User: The target is a VOC family protein from Bacillota: MFLYELMLYVDEPRRVAEFWKKNFGFLENVTEEGGLFKIELRPHQLAETKIILFERAIIAELEPELDLATPSLLFAVPKGELDALYEKVKANGEVVNPPMTTPDGMRVFNFADPEGRYFAVREME

The starting binder is a nanobody, numbered sequentially along its chain: QVQLQESGGGLVAAGGSLRLSCAASGNIFGINTYGWYRQAPGKERELVASISSGGSTNYADSVKGRFTISRDNAKNTVYLAMASLKPEDTAVYYCAADESWLKGSNSPKHFGGVYWGQGTQVTVSS

Predicted complex (target, then binder):
Amino acid sequence: MFLYELMLYVDEPRRVAEFWKKNFGFLENVTEEGGLFKIELRPHQLAETKIILFERAIIAELEPELDLATPSLLFAVPKGELDALYEKVKANGEVVNPPMTTPDGMRVFNFADPEGRYFAVREME
Amino acid sequence: QVQLQESGGGLVAAGGSLRLSCAASGNIFGINTYGWYRQAPGKERELVASISSGGSTNYADSVKGRFTISRDNAKNTVYLAMASLKPEDTAVYYCAADESWLKGSNSPKHFGGVYWGQGTQVTVSS
Repeated sequence: MFLYELMLYVDEPRRVAEFWKKNFGFLENVTEEGGLFKIELRPHQLAETKIILFERAIIAELEPELDLATPSLLFAVPKGELDALYEKVKANGEVVNPPMTTPDGMRVFNFADPEGRYFAVREME
Repeated sequence: QVQLQESGGGLVAAGGSLRLSCAASGNIFGINTYGWYRQAPGKERELVASISSGGSTNYADSVKGRFTISRDNAKNTVYLAMASLKPEDTAVYYCAADESWLKGSNSPKHFGGVYWGQGTQVTVSS
């Protein structure tokens, strides 16, 4: 299991991206879909963990109940390992939902830690 | 926020056809993929069809060749045309909208980054 995406909600995504690129040499990839864009930042080409920058004002409008002061975390496990992980978490903790396939084909479940923080785990392809 | 309203469910004889509609409203510009799910009594909700913003489609094996998903971007509406219906297709059908970019949200209302409609019942009589 590894941290796959760390999502930050920032006022000026391009300005923040330039900070990481200029000071730390991060690699940038910009994706735009449906009038939204996100900036993916990786420390190097082989890095599996990504920082994702979203524009705070847009996300606040889309998701008014989301806590934008804290990062969102998406974890990943290898293909074929999600169901076994779910059963382990269900036996020892609080699951929000069983594994589901999203409309774009990603297998995922959400869970809460003992203090009520929510996280997601996806299965890699 | 996104609201999804399904319609077009009902009772139909085996071999018959139905067309489900899902009208999307609210702040929908973050949605890149829509899906139709179904849930039979005592079973888990399963994805039956999906369509991306670019028009790419995917189908569950159990409905391939019988179901067609489509979308009308001008009306913000997604359709599921169901033909050659079988009693095994009896379920509550749910429209879903995927904010695949917001996985790992700290809100339980959007687990997996998916919004749900209220569902529409499809009953296929033998």

All structures and binding outcomes here are computed predictions, not measurements.

Do the edits S105E and V114Y weaken this nanobody's predicted binding?

Model: Yes, greatly. Originally, CDR3's S105 grazes target L66, S72, N110 and Y118, while V114 rests on target T102. The variant cannot be placed reliably. Either larger side chain might crowd the interface, but their effects are inseparable. The starting design remains the template for further edits.

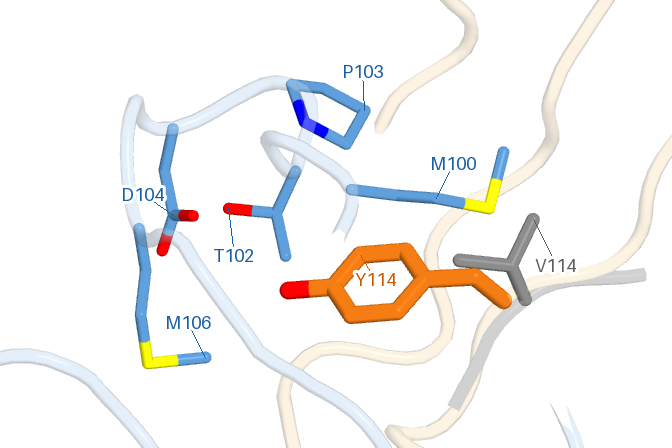
V114Y near target T102 and P103, with the old side chain gray, the new one orange and target residues blue. These views use one predicted model apiece and draw its polar contacts as dashes; the description keeps to bonds found in a majority of the models.

User: True or false: D98E would favor predicted binding.

Model: False; it is expected to disfavor it. Binder D98 contacts target P103 and hydrogen-bonds to the backbone of target D104. The longer glutamate adds a hydrogen bond to target T102, but still sits near D104's negative charge. These contacts don't explain the decline.

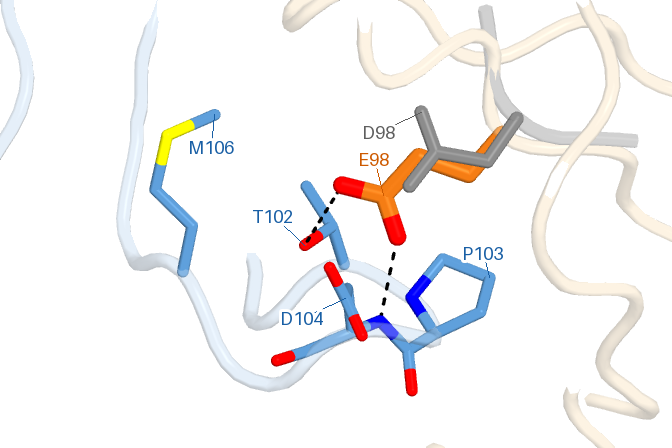
D98E beside target T102, P103 and D104.

User: Consider W101L. Does it raise, lower or preserve modelled binding?

Model: It lowers it. W101 in CDR3 lies against target L36 and F54. Leucine keeps both and also meets target E33 and K38, charged neighbors that may suit it poorly.

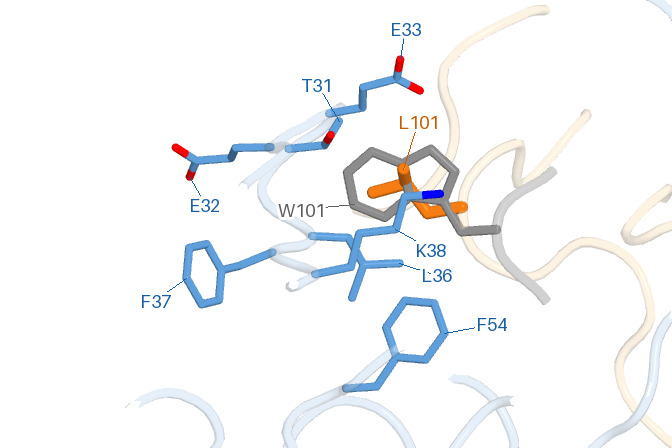
W101L among target E33, L36, K38 and F54.

User: Do Y34M and K103T make the binder stick better?

Model: No, predicted binding is far worse. In the template, CDR1's Y34 only brushes target P103, while CDR3's K103 lies against target L74, T102 and M106. Threonine may be too short to replace lysine there, but the variant has no dependable pose, and either edit could be responsible.

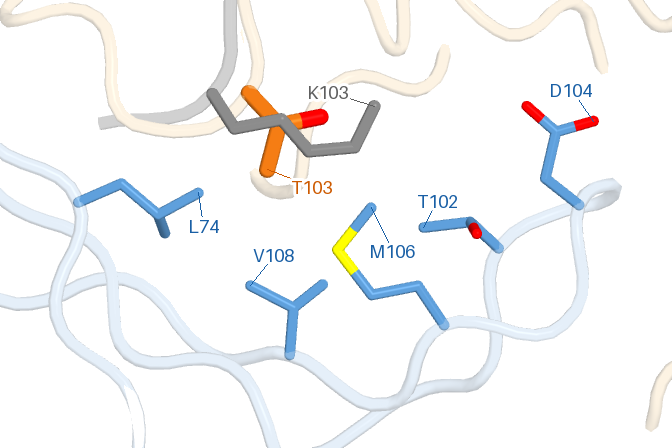
K103T near target L74, T102 and M106.

User: Does F29L make this a weaker binder?

Model: No, it is predicted to be stronger. In CDR1, F29 contacts target L36, I58 and L62; leucine exchanges I58 for target G35. The smaller side chain may fit this loop better, even though binder N27 loses its hydrogen bond to target E61. F29L joins the template.

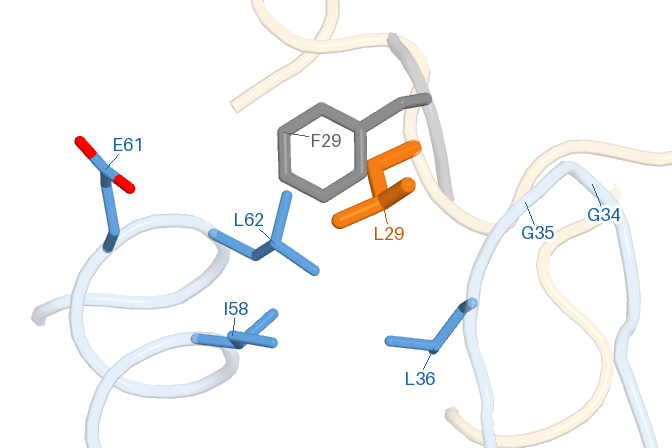
F29L among target G35, L36, I58 and L62.

User: True or false: relative to the template, N27M with K103E would favor binding.

Model: False; computed binding falls sharply. Binder N27 touches target L62, and methionine adds target E61. Binder E103 keeps target L74 and M106 but leaves T102 and approaches target E5, suggesting charge repulsion. Binder L29 also loses target L62. Neither edit can be blamed alone.

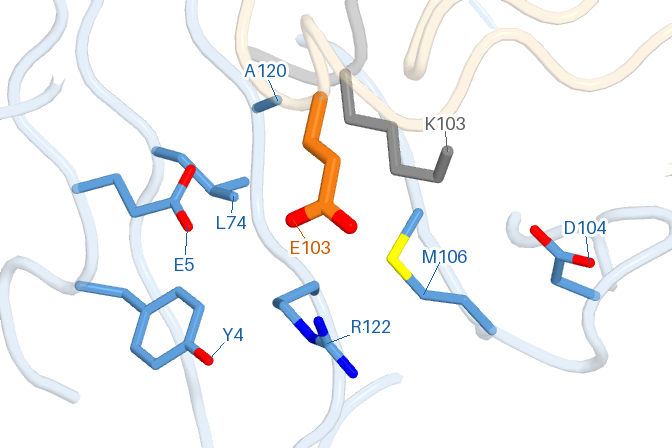
K103E near target E5, L74 and M106.

User: Consider W101F with F111Y. Do they raise, lower or preserve binding?

Model: They raise predicted binding. In this template, W101 contacts target L36, F54, I59, L62 and E63; phenylalanine keeps that largely hydrophobic patch and adds L66. Binder F111 touches target N97, while tyrosine also reaches V96 and M100. Either could help, and both enter the template.

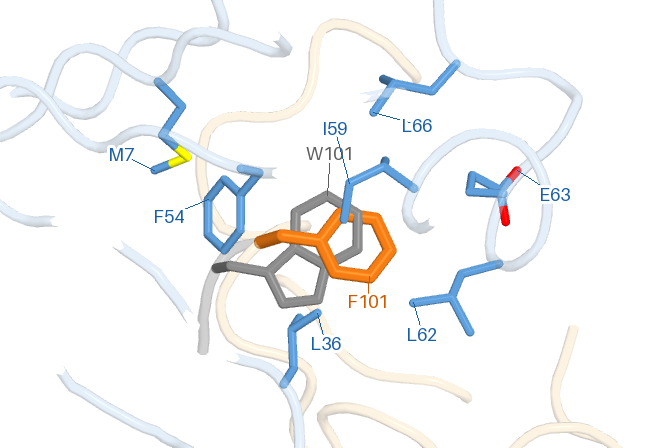
W101F among target L36, F54, I59, L62 and L66.

User: Would G35Y and K103G help the binder stick?

Model: No, they make modelled binding much worse. Binder G35 skims target P103, and K103 leans on target M106. No reliable pose emerges afterward. Tyrosine might crowd its surroundings, while glycine removes lysine's packing and might loosen CDR3.

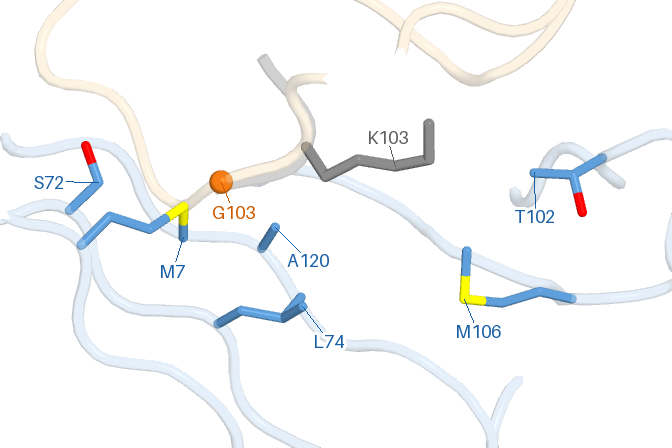
K103G near target L74, T102 and M106.

User: Does Y111T weaken binding?

Model: No, predicted binding is about the same. Threonine retains target N97 but gives up V96 and M100. Those ring contacts appear dispensable, hinting that W101F mattered more in the earlier pair. The template keeps Y111.

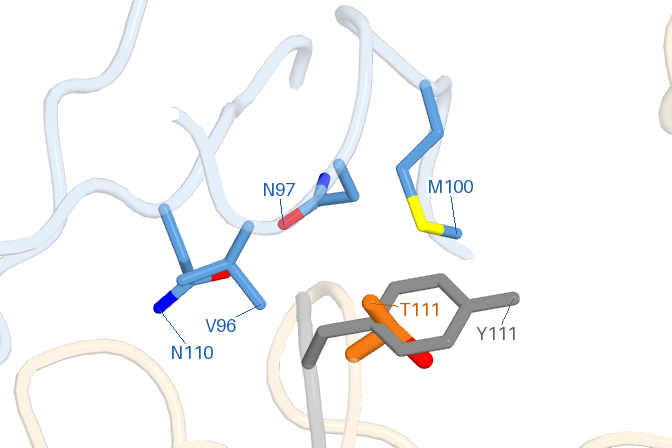
Y111T beside target V96, N97 and M100.

User: True or false: D98E with S105A would favor binding.

Model: True, according to the prediction. Binder E98 again gains a hydrogen bond to target T102. Alanine at 105 settles against target L66, which serine only grazed, plausibly a better nonpolar match. D98E alone hurt earlier, so the gain may reflect S105A, the combination or the changed background. Both edits join the template.

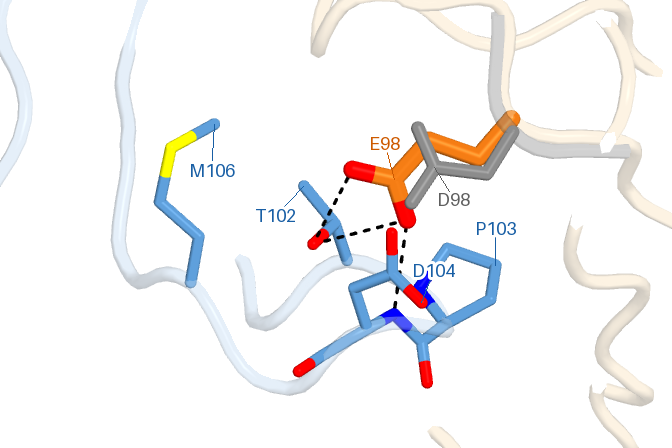
D98E beside target T102, P103, D104 and M106.

User: Take E99N with F101L. Does binding rise, fall or hold?

Model: It is expected to fall. Binder position 99 has only glancing contacts either way. Unlike F101, leucine sits against target T31, E33, L36 and K38, keeping F54 but leaving I59, L62, E63 and L66. This echoes W101L and suggests a preference for an aromatic ring, though E99N may contribute.

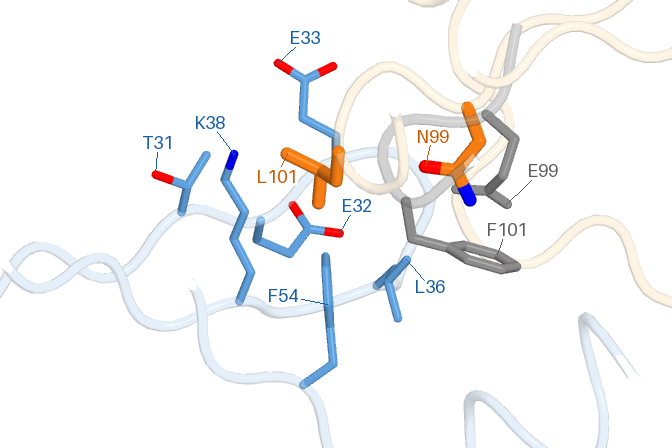
F101L and E99N near target E33, L36, K38 and F54, with the old binder laid onto the new pose.

User: Does G30D make the binder stick better?

Model: No, computed binding is far worse. Binder G30 forms a backbone-to-backbone hydrogen bond with target G34. Aspartate may obstruct that close approach or repel target E33, but the variant's placement is too uncertain to tell.

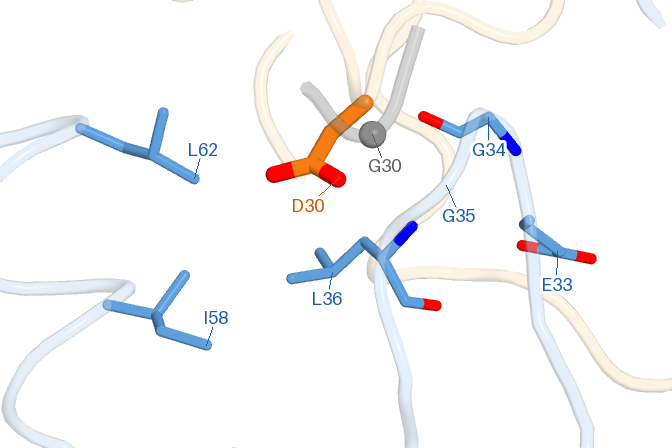
G30D near target E33, G34 and G35, with the variant laid onto the earlier design's pose.

User: Do N27M and G30S make a weaker binder?

Model: Yes, a much weaker one in the prediction. Methionine again adds target E61 to its L62 contact. Serine touches target L36, but glycine's hydrogen bond to target G34 disappears, and binder L29 loses target G35, L36 and L62. CDR1 seems to be displaced, by either edit or both.

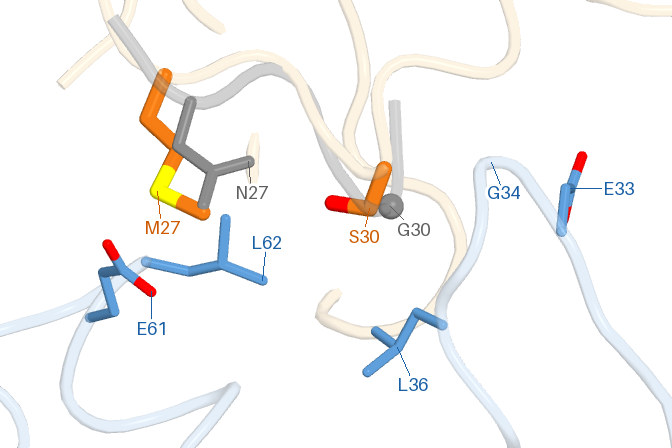
G30S and N27M near target G34, L36, E61 and L62.

User: True or false: E98R with A105H would favor binding.

Model: False; the pair is predicted to disfavor it strongly. Arginine replaces the like-charge pairing with a salt bridge to target D104, but loses the hydrogen bond to target T102. Histidine loses alanine's contact with target L66, perhaps through bulk, and CDR1 loses contacts too. The new salt bridge apparently cannot compensate.

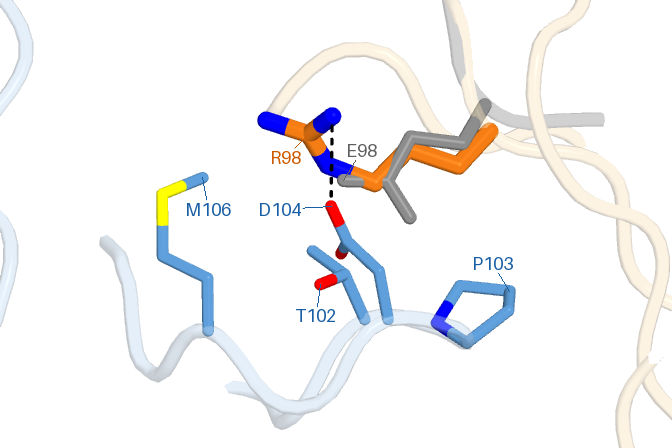
E98R beside target T102, P103 and D104.

User: Consider P108E with Y115F. Do they raise, lower or preserve binding?

Model: They greatly lower modelled binding. Binder P108 nestles against target V96 and Y118, whereas glutamate finds no lasting partner. Position 115 only skims the target either way, and binder F101 loses target E63 and L66. Proline's rigidity may help shape CDR3, although its effect isn't isolated.

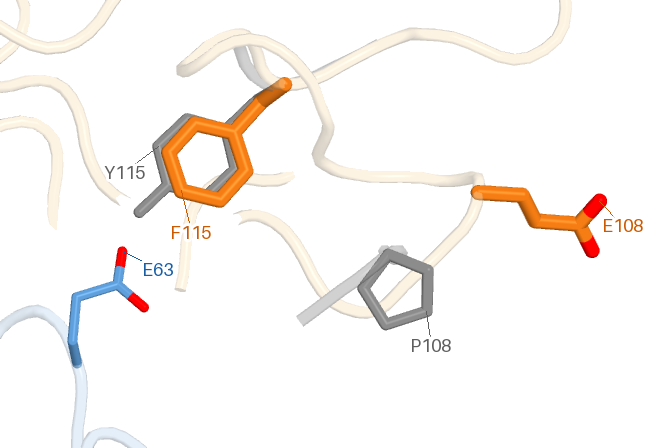
P108E and Y115F with target E63, the old binder laid onto the new pose.

User: Would L29W and H110K improve the binder's grip?

Model: No, the expected grip is far worse. Binder L29 fits against target G35, L36 and L62, and H110 hydrogen-bonds to target E63. Tryptophan may be too large, or lysine may miss that bond's geometry; without a trustworthy pose, both remain guesses.

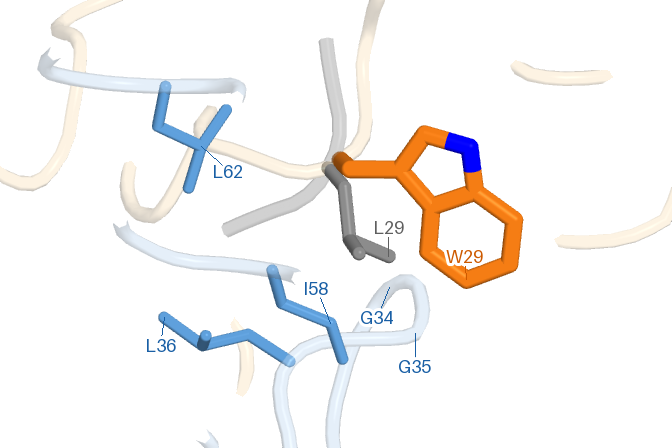
L29W near target G35, L36 and L62.

User: Does N27D weaken binding?

Model: Yes, predicted binding drops steeply. Binder N27 rests on target L62, and the variant cannot be positioned with confidence. Aspartate is nearly the same size, so its charge is the likely problem, perhaps because target E61 is nearby.

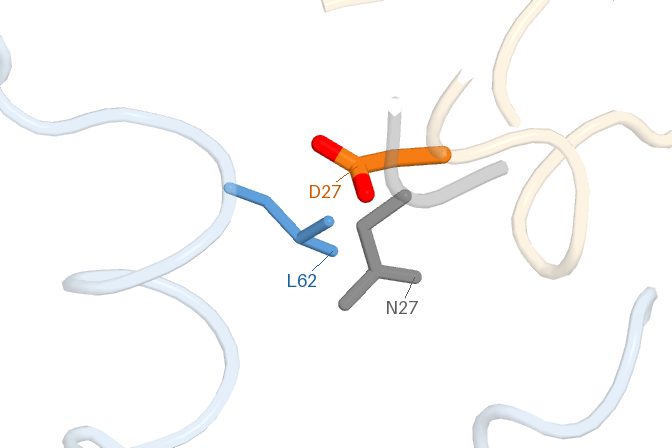
N27D beside target L62.

User: Which design is best overall, and what does this target want?

Model: The best carries F29L, D98E, W101F, S105A and F111Y. It is predicted to bind far better than the start, with a confidently modelled interface: QVQLQESGGGLVAAGGSLRLSCAASGNILGINTYGWYRQAPGKERELVASISSGGSTNYADSVKGRFTISRDNAKNTVYLAMASLKPEDTAVYYCAAEESFLKGANSPKHYGGVYWGQGTQVTVSS

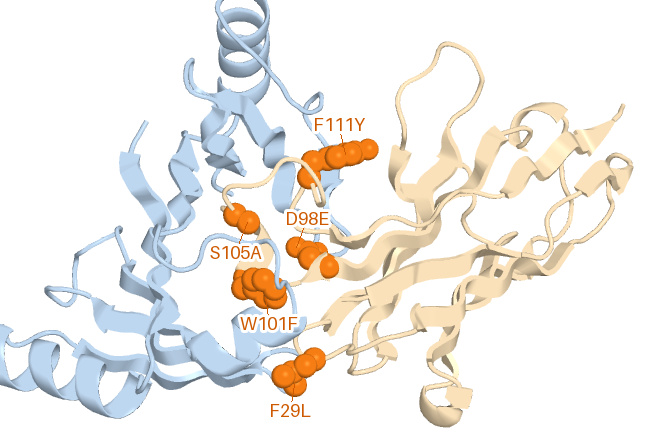
The final complex, with the target pale blue, the binder pale orange and side chains that differ from the start as orange spheres.

The predictions favor closely fitting hydrophobic side chains against target L36, F54, I59, L62 and L66. On the binder, that means leucine at 29, an aromatic ring at 101 and probably a small residue such as alanine at 105. They also favor keeping neutral N27, along with G30 and its backbone bond to target G34.

Target M100 through D104 is held by binder T33, Y37, L47, S50, E98, V114 and W116, although glutamate at 98 is favored only alongside S105A in the later template. Binder K103, P108 and H110 look worth keeping, on the evidence of paired edits alone. Position 111 is more tolerant, accepting tyrosine or threonine.

The predictions disfavor aspartate at binder positions 27 and 30 and leucine at 101. Less certainly, they argue against bulk at 29 or 105 and against new negative charges at 103, 105 or 108.